# A nanobody interface with a RelE/ParE family toxin

A phenylalanine sits at the end of a helix on the target, a type II toxin-antitoxin system RelE/ParE family toxin from the Bacteroidota/Chlorobiota group. Beyond it, a glycine turn leads into a second helix, and this surface is the site for a designed nanobody (VHH). None of the designs was made or assayed, so all structures and binding effects are computed predictions.

Target sequence: MDKRERKEVNVSAAFNEDIAEVYAYGEELFGRVAAKSFVSDIYSRIWNLDIEWRLHPECRHLPTKDKRYRNIILGNYLIIYRIKKVRILVLRILHEVKQRNRETEKQRNREN

Starting nanobody: EVQLVESGGGLVQPGGSLTLSCAASGSDFSRLVMAWYRQAPGKKRELVAGISTTGDTEYMDSVKGRFTISRDNAKNSVYLQMNSLRAEDTAVYYCAAFLPSEGFPSYWGQGTLVTVSS

Computed backbone of the complex, before any changes:
Amino acid sequence: MDKRERKEVNVSAAFNEDIAEVYAYGEELFGRVAAKSFVSDIYSRIWNLDIEWRLHPECRHLPTKDKRYRNIILGNYLIIYRIKKVRILVLRILHEVKQRNRETEKQRNREN
Amino acid sequence: EVQLVESGGGLVQPGGSLTLSCAASGSDFSRLVMAWYRQAPGKKRELVAGISTTGDTEYMDSVKGRFTISRDNAKNSVYLQMNSLRAEDTAVYYCAAFLPSEGFPSYWGQGTLVTVSS
């Protein structure tokens, strides 16, 4: 059973603003059902960070020796969090601008 | 990759009914949020109806009470029952799917034409 270290998960004010924008974008263009389903999936992944915080790759934009900045990769979204001594702080959710442009997607993949 | 194929479009008189179908393949259908969109000539594509993985639905105001979206996970299909059709419902209707883990919306069908003509 689960004997792994648990950390408390907190979300930042910036994340709260980000997720509100994600919902508003989704609701406007794709409807309430789609937006609600996506936001629900995002929070489900965030709540699992209490145990799963070691499982996600380092955020390549914020390298550190102890890899304390990590991200959940969710389609074209990155959920960035910081590992702290007794907690996980969820910082941002960022969207890559490229639903219209396959060349931008190729450039992003090459930079990884 | 999800593939979507619509059927059931055609010519119908005002007040008539049609059932649109959309068959999905290439992914676990039960994890897809499904929707119908439509686009009339010269207008923006608009959401008509959506259905979640658990069966929760939504409708645009002008079709509420006349259209019903449903899904059959055993047949990997979503349906749009359109009743009391009006000339303003004339459009190409598109089936759309998204997998929440991939963002909004990932997959589109080619569309089926519905013409409501007096």

Residues are numbered sequentially along each chain, without an antibody numbering scheme. Mutations are always in the binder, and each variant is compared with its parent, the best design up to that point.

## CDR3 and the helical face

The first variant combines G103→S and F104→P. Binder G103 grazes target F38, while binder F104 lies against target Y25, G26, F30, A34, A35 and F38. The pair is predicted to be strongly deleterious, and no reliable complex emerges. Losing the aromatic ring and restricting the loop backbone are both plausible causes.

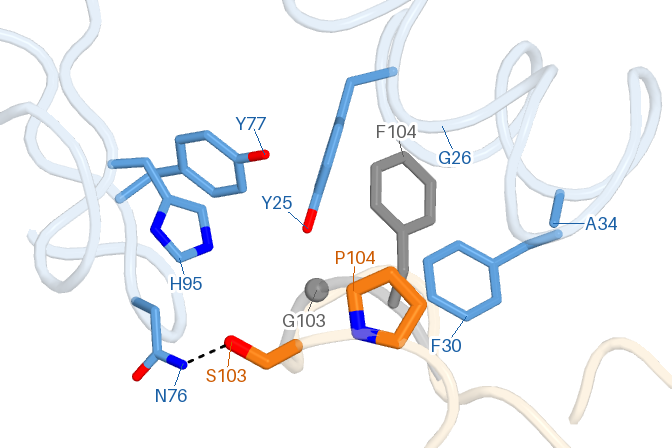
G103→S and F104→P near target Y25, G26, F30 and A34, with old side chains gray, new ones orange and target residues blue. Only one of the repeated predictions is pictured each time, with dashes for its possible hydrogen bonds; a bond that most other predictions lack is treated as absent in the text.

The next variant joins I51→A, at a CDR2 residue that skims target V33, with F104→M, which replaces the same ring between the helices. Predicted affinity is much lower, with no dependable binding mode. Flexible methionine may fill the space less well than a flat ring, although shortening I51 could also loosen the nanobody's own packing.

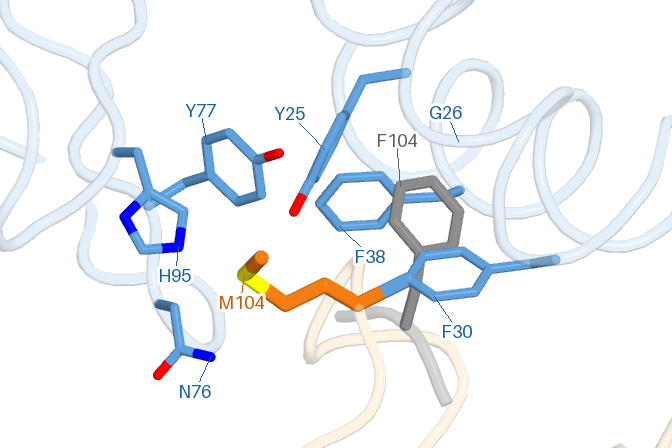
F104→M among target Y25, G26, F30 and F38.

F104→Y adds a hydroxyl to the ring that rests on target F30 and F38. This mutation is predicted to stabilize the complex, and the variant becomes the parent. Tyrosine gives up target A34 but keeps the other contacts, touches target V22 and hydrogen bonds to its backbone. In this version of the loop, that bond may offset the cost of burying a polar group.

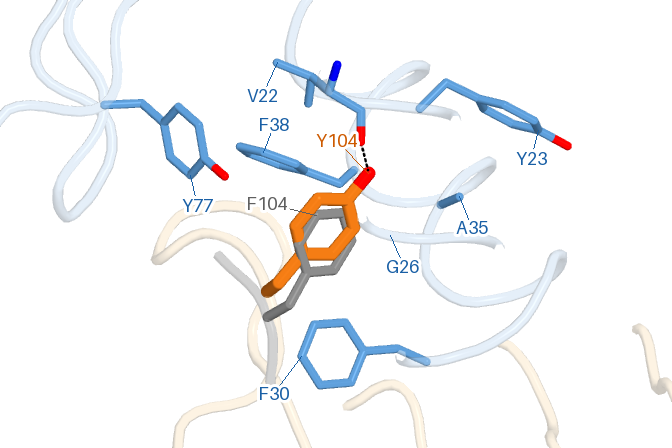
F104→Y with target V22, G26, F30, A35 and F38.

## The glycine turn and the second helix

Binder E58, in CDR2, lies along target G31, R32 and V33 and hydrogen bonds to the backbone of the latter two. With E58→Y, predicted affinity decreases sharply, and the binder has no reliable placement. A carboxylate suits the exposed backbone NH groups at the start of a helix, a role that bulky, neutral tyrosine probably cannot fill.

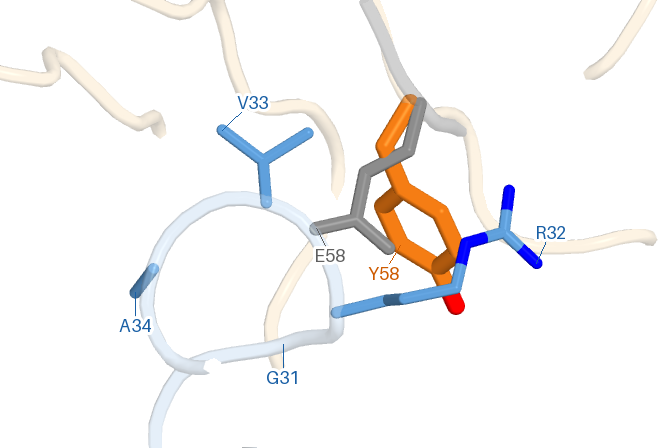
E58→Y, overlaid on the parent's pose, beside target G31, R32, V33 and A34.

E58→Q puts an amide at that same turn, and the accompanying Y104→M replaces the ring that reaches target V22. The variant is expected to be a far weaker binder and yields no trustworthy structure. The lost charge, the lost ring or both may be responsible.

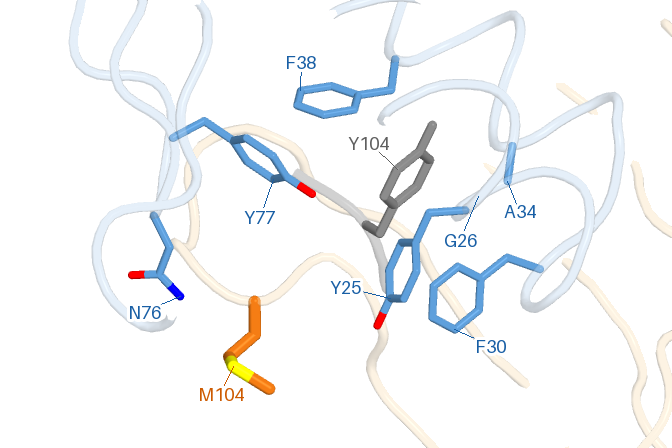
Y104→M, overlaid on the parent's pose, near target Y25, G26, F30 and F38.

P100→F and P105→Y exchange CDR3 prolines for aromatic residues. Binder P100 contacts target S37 and D41, and binder P105 brushes target F30. Together the mutations are predicted to destabilize the complex severely, leaving its geometry uncertain. The prolines may help to shape the loop, or the larger rings may not fit.

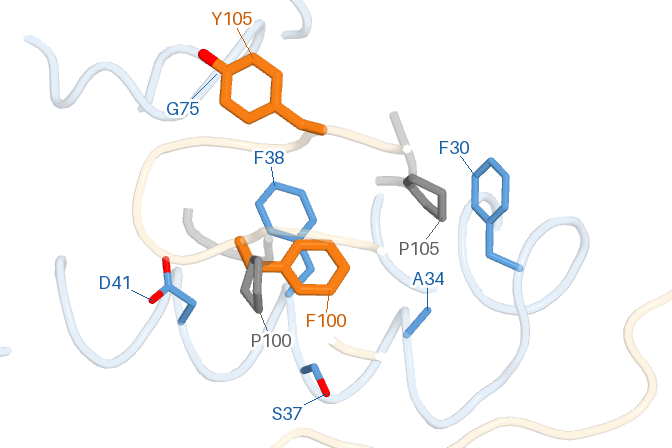
P100→F and P105→Y, overlaid on the parent's pose, with target F30, S37, F38 and D41.

In CDR2, S52→P and D56→E alter residues that only skim target V33. Predicted affinity is far lower, and no clear binding mode remains. Such faint contacts do not explain the result, though proline could distort the loop.

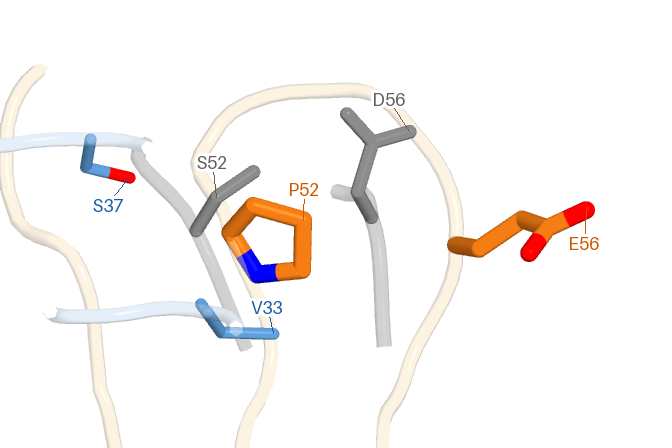
S52→P and D56→E near target V33 and S37.

V33→Y enlarges the binder's own V33, a CDR1 residue just within reach of target V33, A34 and S37. The mutation is predicted to be highly deleterious, with no credible docking. There is probably too little room for tyrosine so close to the helix.

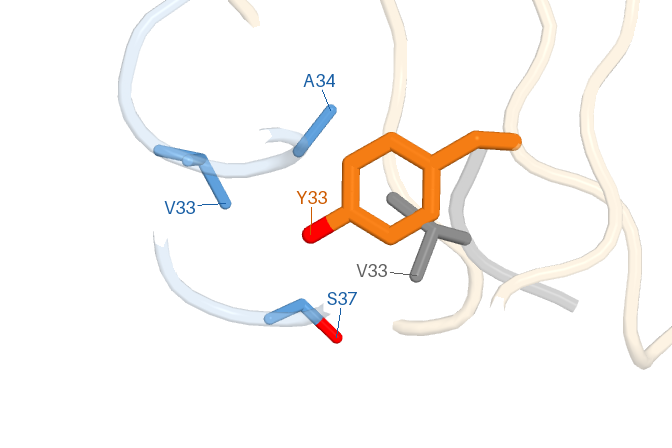
Binder V33→Y facing target V33, A34 and S37.

## The flanks of CDR3 and neighboring contacts

S101→Y and S106→P replace two serines. Binder S101 lightly touches target D41, R45, L74 and G75, whereas binder S106 has no consistent contact. Predicted affinity increases, and both mutations join Y104 in the new parent.

Binder Y101 now rests against target D41 and R45 and makes a backbone-to-backbone hydrogen bond with target G75, while binder P106 meets target F30. Elsewhere, binder F98 trades target F38 for F30, and binder P100 loses its packing against target S37 and D41. Broader coverage by tyrosine and a stiffer loop from proline may both help, but their contributions cannot be separated here.

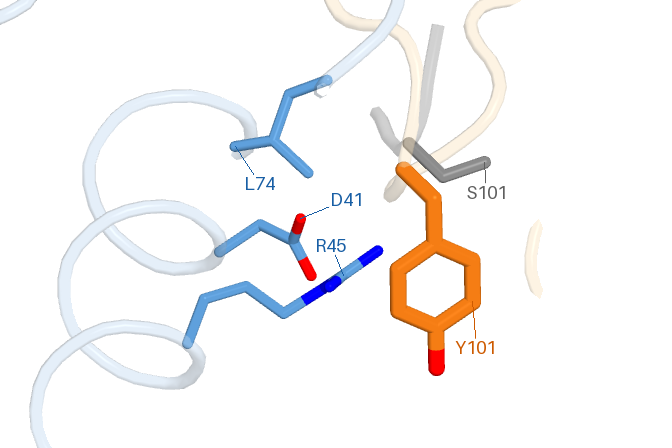
S101→Y with target D41, R45 and L74.

V33→I adds a methyl group at the binder's marginal contact with target V33, A34 and S37, while E58→L replaces the carboxylate at the glycine turn. This variant is expected to be a much weaker binder and has no well-defined pose. Leucine's side chain cannot hydrogen bond to the target backbone, a likely cost, though isoleucine may also crowd the helix.

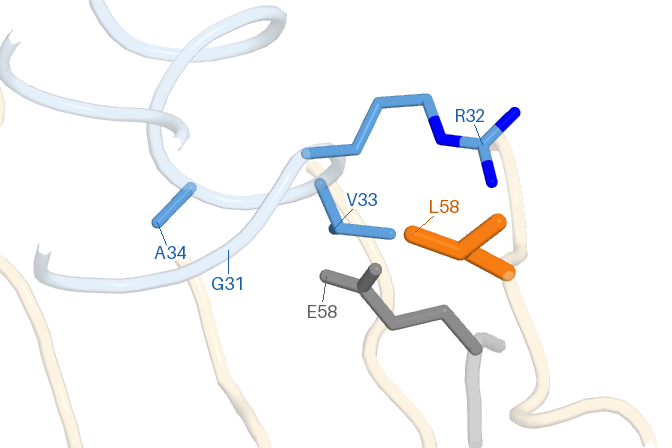
E58→L beside target G31, R32, V33 and A34.

P106→I substitutes a branched hydrophobic residue for the proline lying on target F30. Predicted affinity decreases greatly, and no reliable arrangement is found. Hydrophobicity alone seems insufficient, suggesting that proline's compact ring or constrained backbone matters.

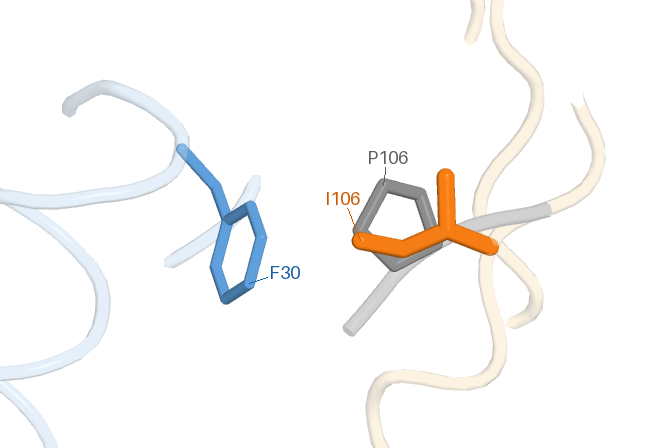
P106→I next to target F30.

F98→Y modifies a ring that contacts target F30 and A34, and G103→E adds a side chain where glycine grazes target F38. The combination is predicted to destabilize the complex greatly, with no convincing pose. Either the hydroxyl or the charge could be poorly accommodated among nonpolar neighbors.

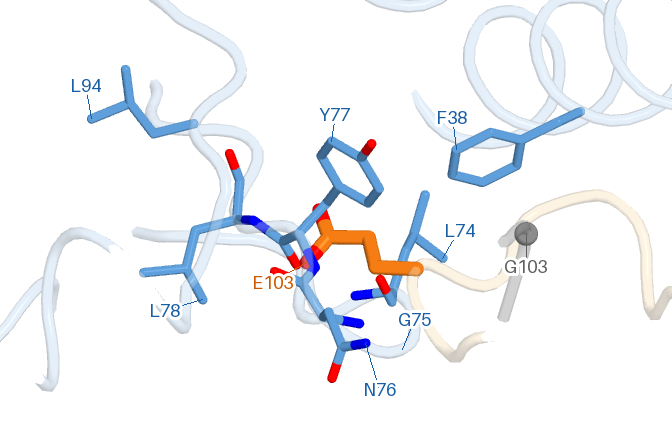
G103→E, overlaid on the parent's pose, near target F38, L74 and Y77.

P106→V places valine at the proline's contact with target F30. Predicted affinity is much lower. Valine makes no lasting target contact, and although binder V33 gains target A34, binder Y104 loses its hydrogen bond to target V22 and its packing against target Y25 and G26. Proline therefore appears to help position the ring two residues away.

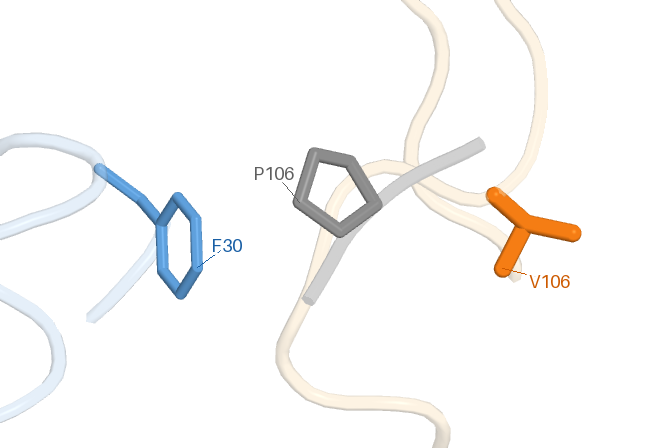
P106→V next to target F30.

## The tip of CDR3

Y104→F removes the hydroxyl bonded to target V22, from a residue that also touches target Y25, G26, F30, A35, F38 and Y77. The variant is expected to be a stronger binder and becomes the parent. Phenylalanine gives up target V22 and Y77, keeps the rest and regains target A34, against which binder V33 now also packs.

The predicted preference at position 104 has thus reversed since Y101 and P106 entered the loop. The contacts do not settle why, but the altered loop may seat the ring so that the hydroxyl no longer repays its burial.

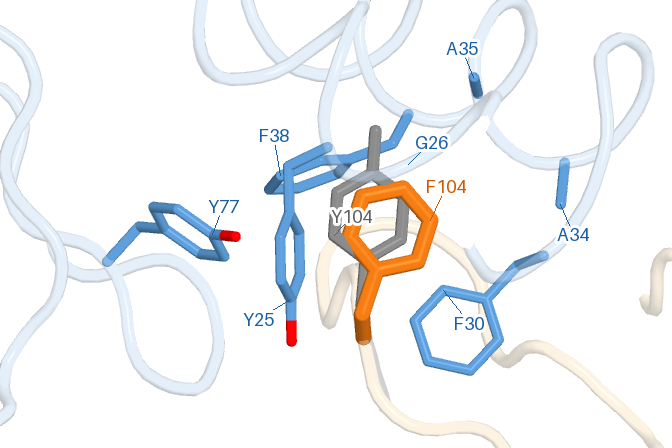
Y104→F among target Y25, G26, F30, A34, A35 and F38.

P105→L changes a proline with only glancing contacts to target F30 and N76. It is predicted to be strongly deleterious. Leucine packs against target N76, binder F104 gains target V22 and Y77, and binder P100 regains target S37. However, binder Y37 loses its packing on target F30, and binder Y101 loses both its packing and a backbone hydrogen bond with target D41. The loop probably shifts, trading useful contacts for less valuable ones.

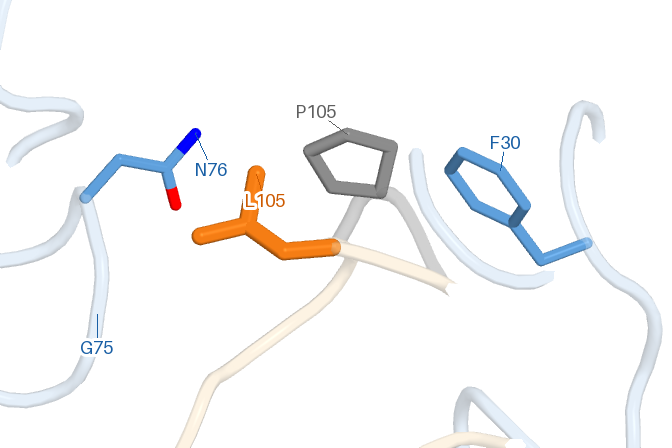
P105→L with target F30, G75 and N76.

S52→I and G103→I add branched side chains where the binder just reaches target V33 and F38, respectively. Predicted affinity decreases steeply, and the binder cannot be placed with confidence. Either site may lack room, or position 103 may need glycine's backbone freedom.

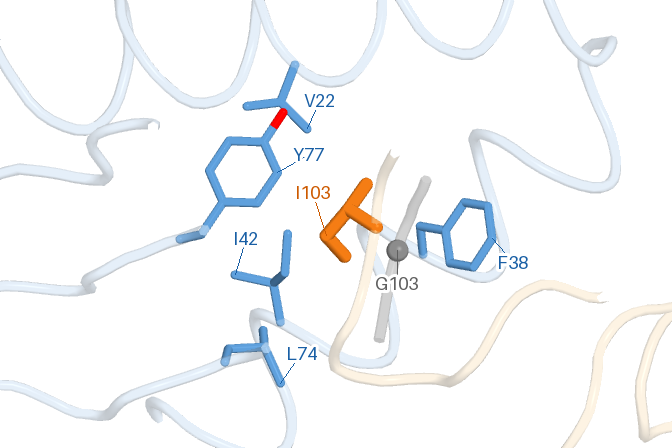
G103→I near target V22, F38, I42, L74 and Y77.

E102→S shortens a residue in light contact with target F38, L74, G75 and N76, while P106→G removes the ring on target F30. The pair is predicted to destabilize the complex markedly. Serine still skims target F38 and G75, but glycine holds no steady contact. Binder Y37 loses its hydrogen bond and packing with target F30, and binder F104 loses target Y25. A loss of loop shape would fit the other replacements of P106, although E102→S may contribute.

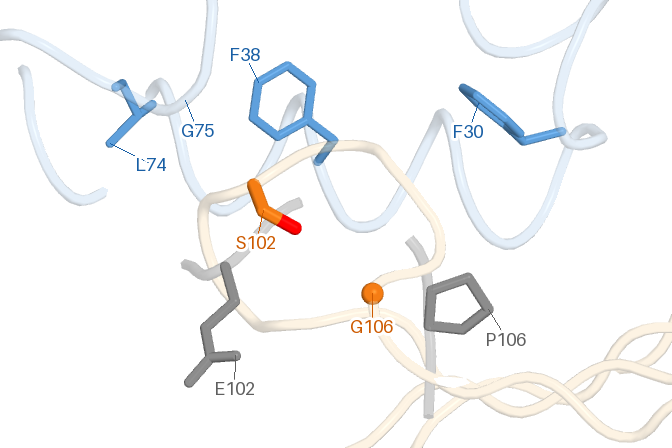
E102→S and P106→G with target F30, F38, L74 and G75.

## The whole interface

The best design differs from the start by S101→Y and S106→P, with phenylalanine again at position 104. Its predicted affinity is much higher than that of the start, and its interface is modelled with confidence.

Final nanobody: EVQLVESGGGLVQPGGSLTLSCAASGSDFSRLVMAWYRQAPGKKRELVAGISTTGDTEYMDSVKGRFTISRDNAKNSVYLQMNSLRAEDTAVYYCAAFLPYEGFPPYWGQGTLVTVSS

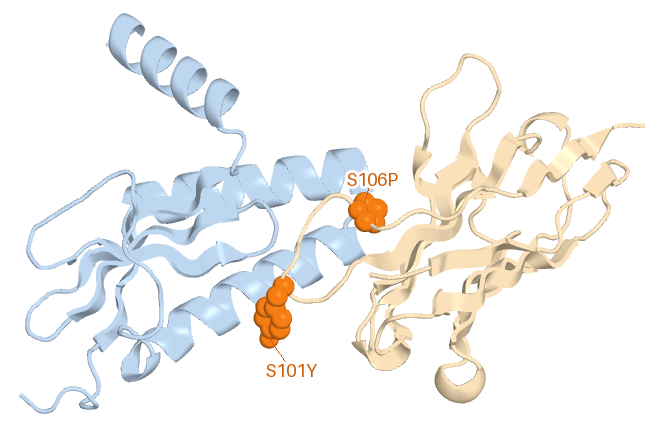
The final complex, with the target pale blue, the binder pale orange and the side chains changed by S101→Y and S106→P as orange spheres.

The predictions favor a binder that surrounds target F30 with rings: F98, F104, P106 and framework Y37, which also hydrogen bonds to that residue's backbone. Binder position 104 suits an aromatic side chain between the helices, with phenylalanine preferred in the final loop. On one side, binder E58 offers a carboxylate to the backbone of target R32 and V33. On the other, binder Y101, favored together with P106, covers target D41, R45 and L74.

The predictions disfavor replacing binder P105 or P106, even with the hydrophobic residues tried, and placing tyrosine at binder position 33 or 58. They also support keeping binder S52 and G103 small, although those positions change only in combinations. Light contact with this target does not mean that a position is free to vary, probably because such residues help hold the main contacts in place.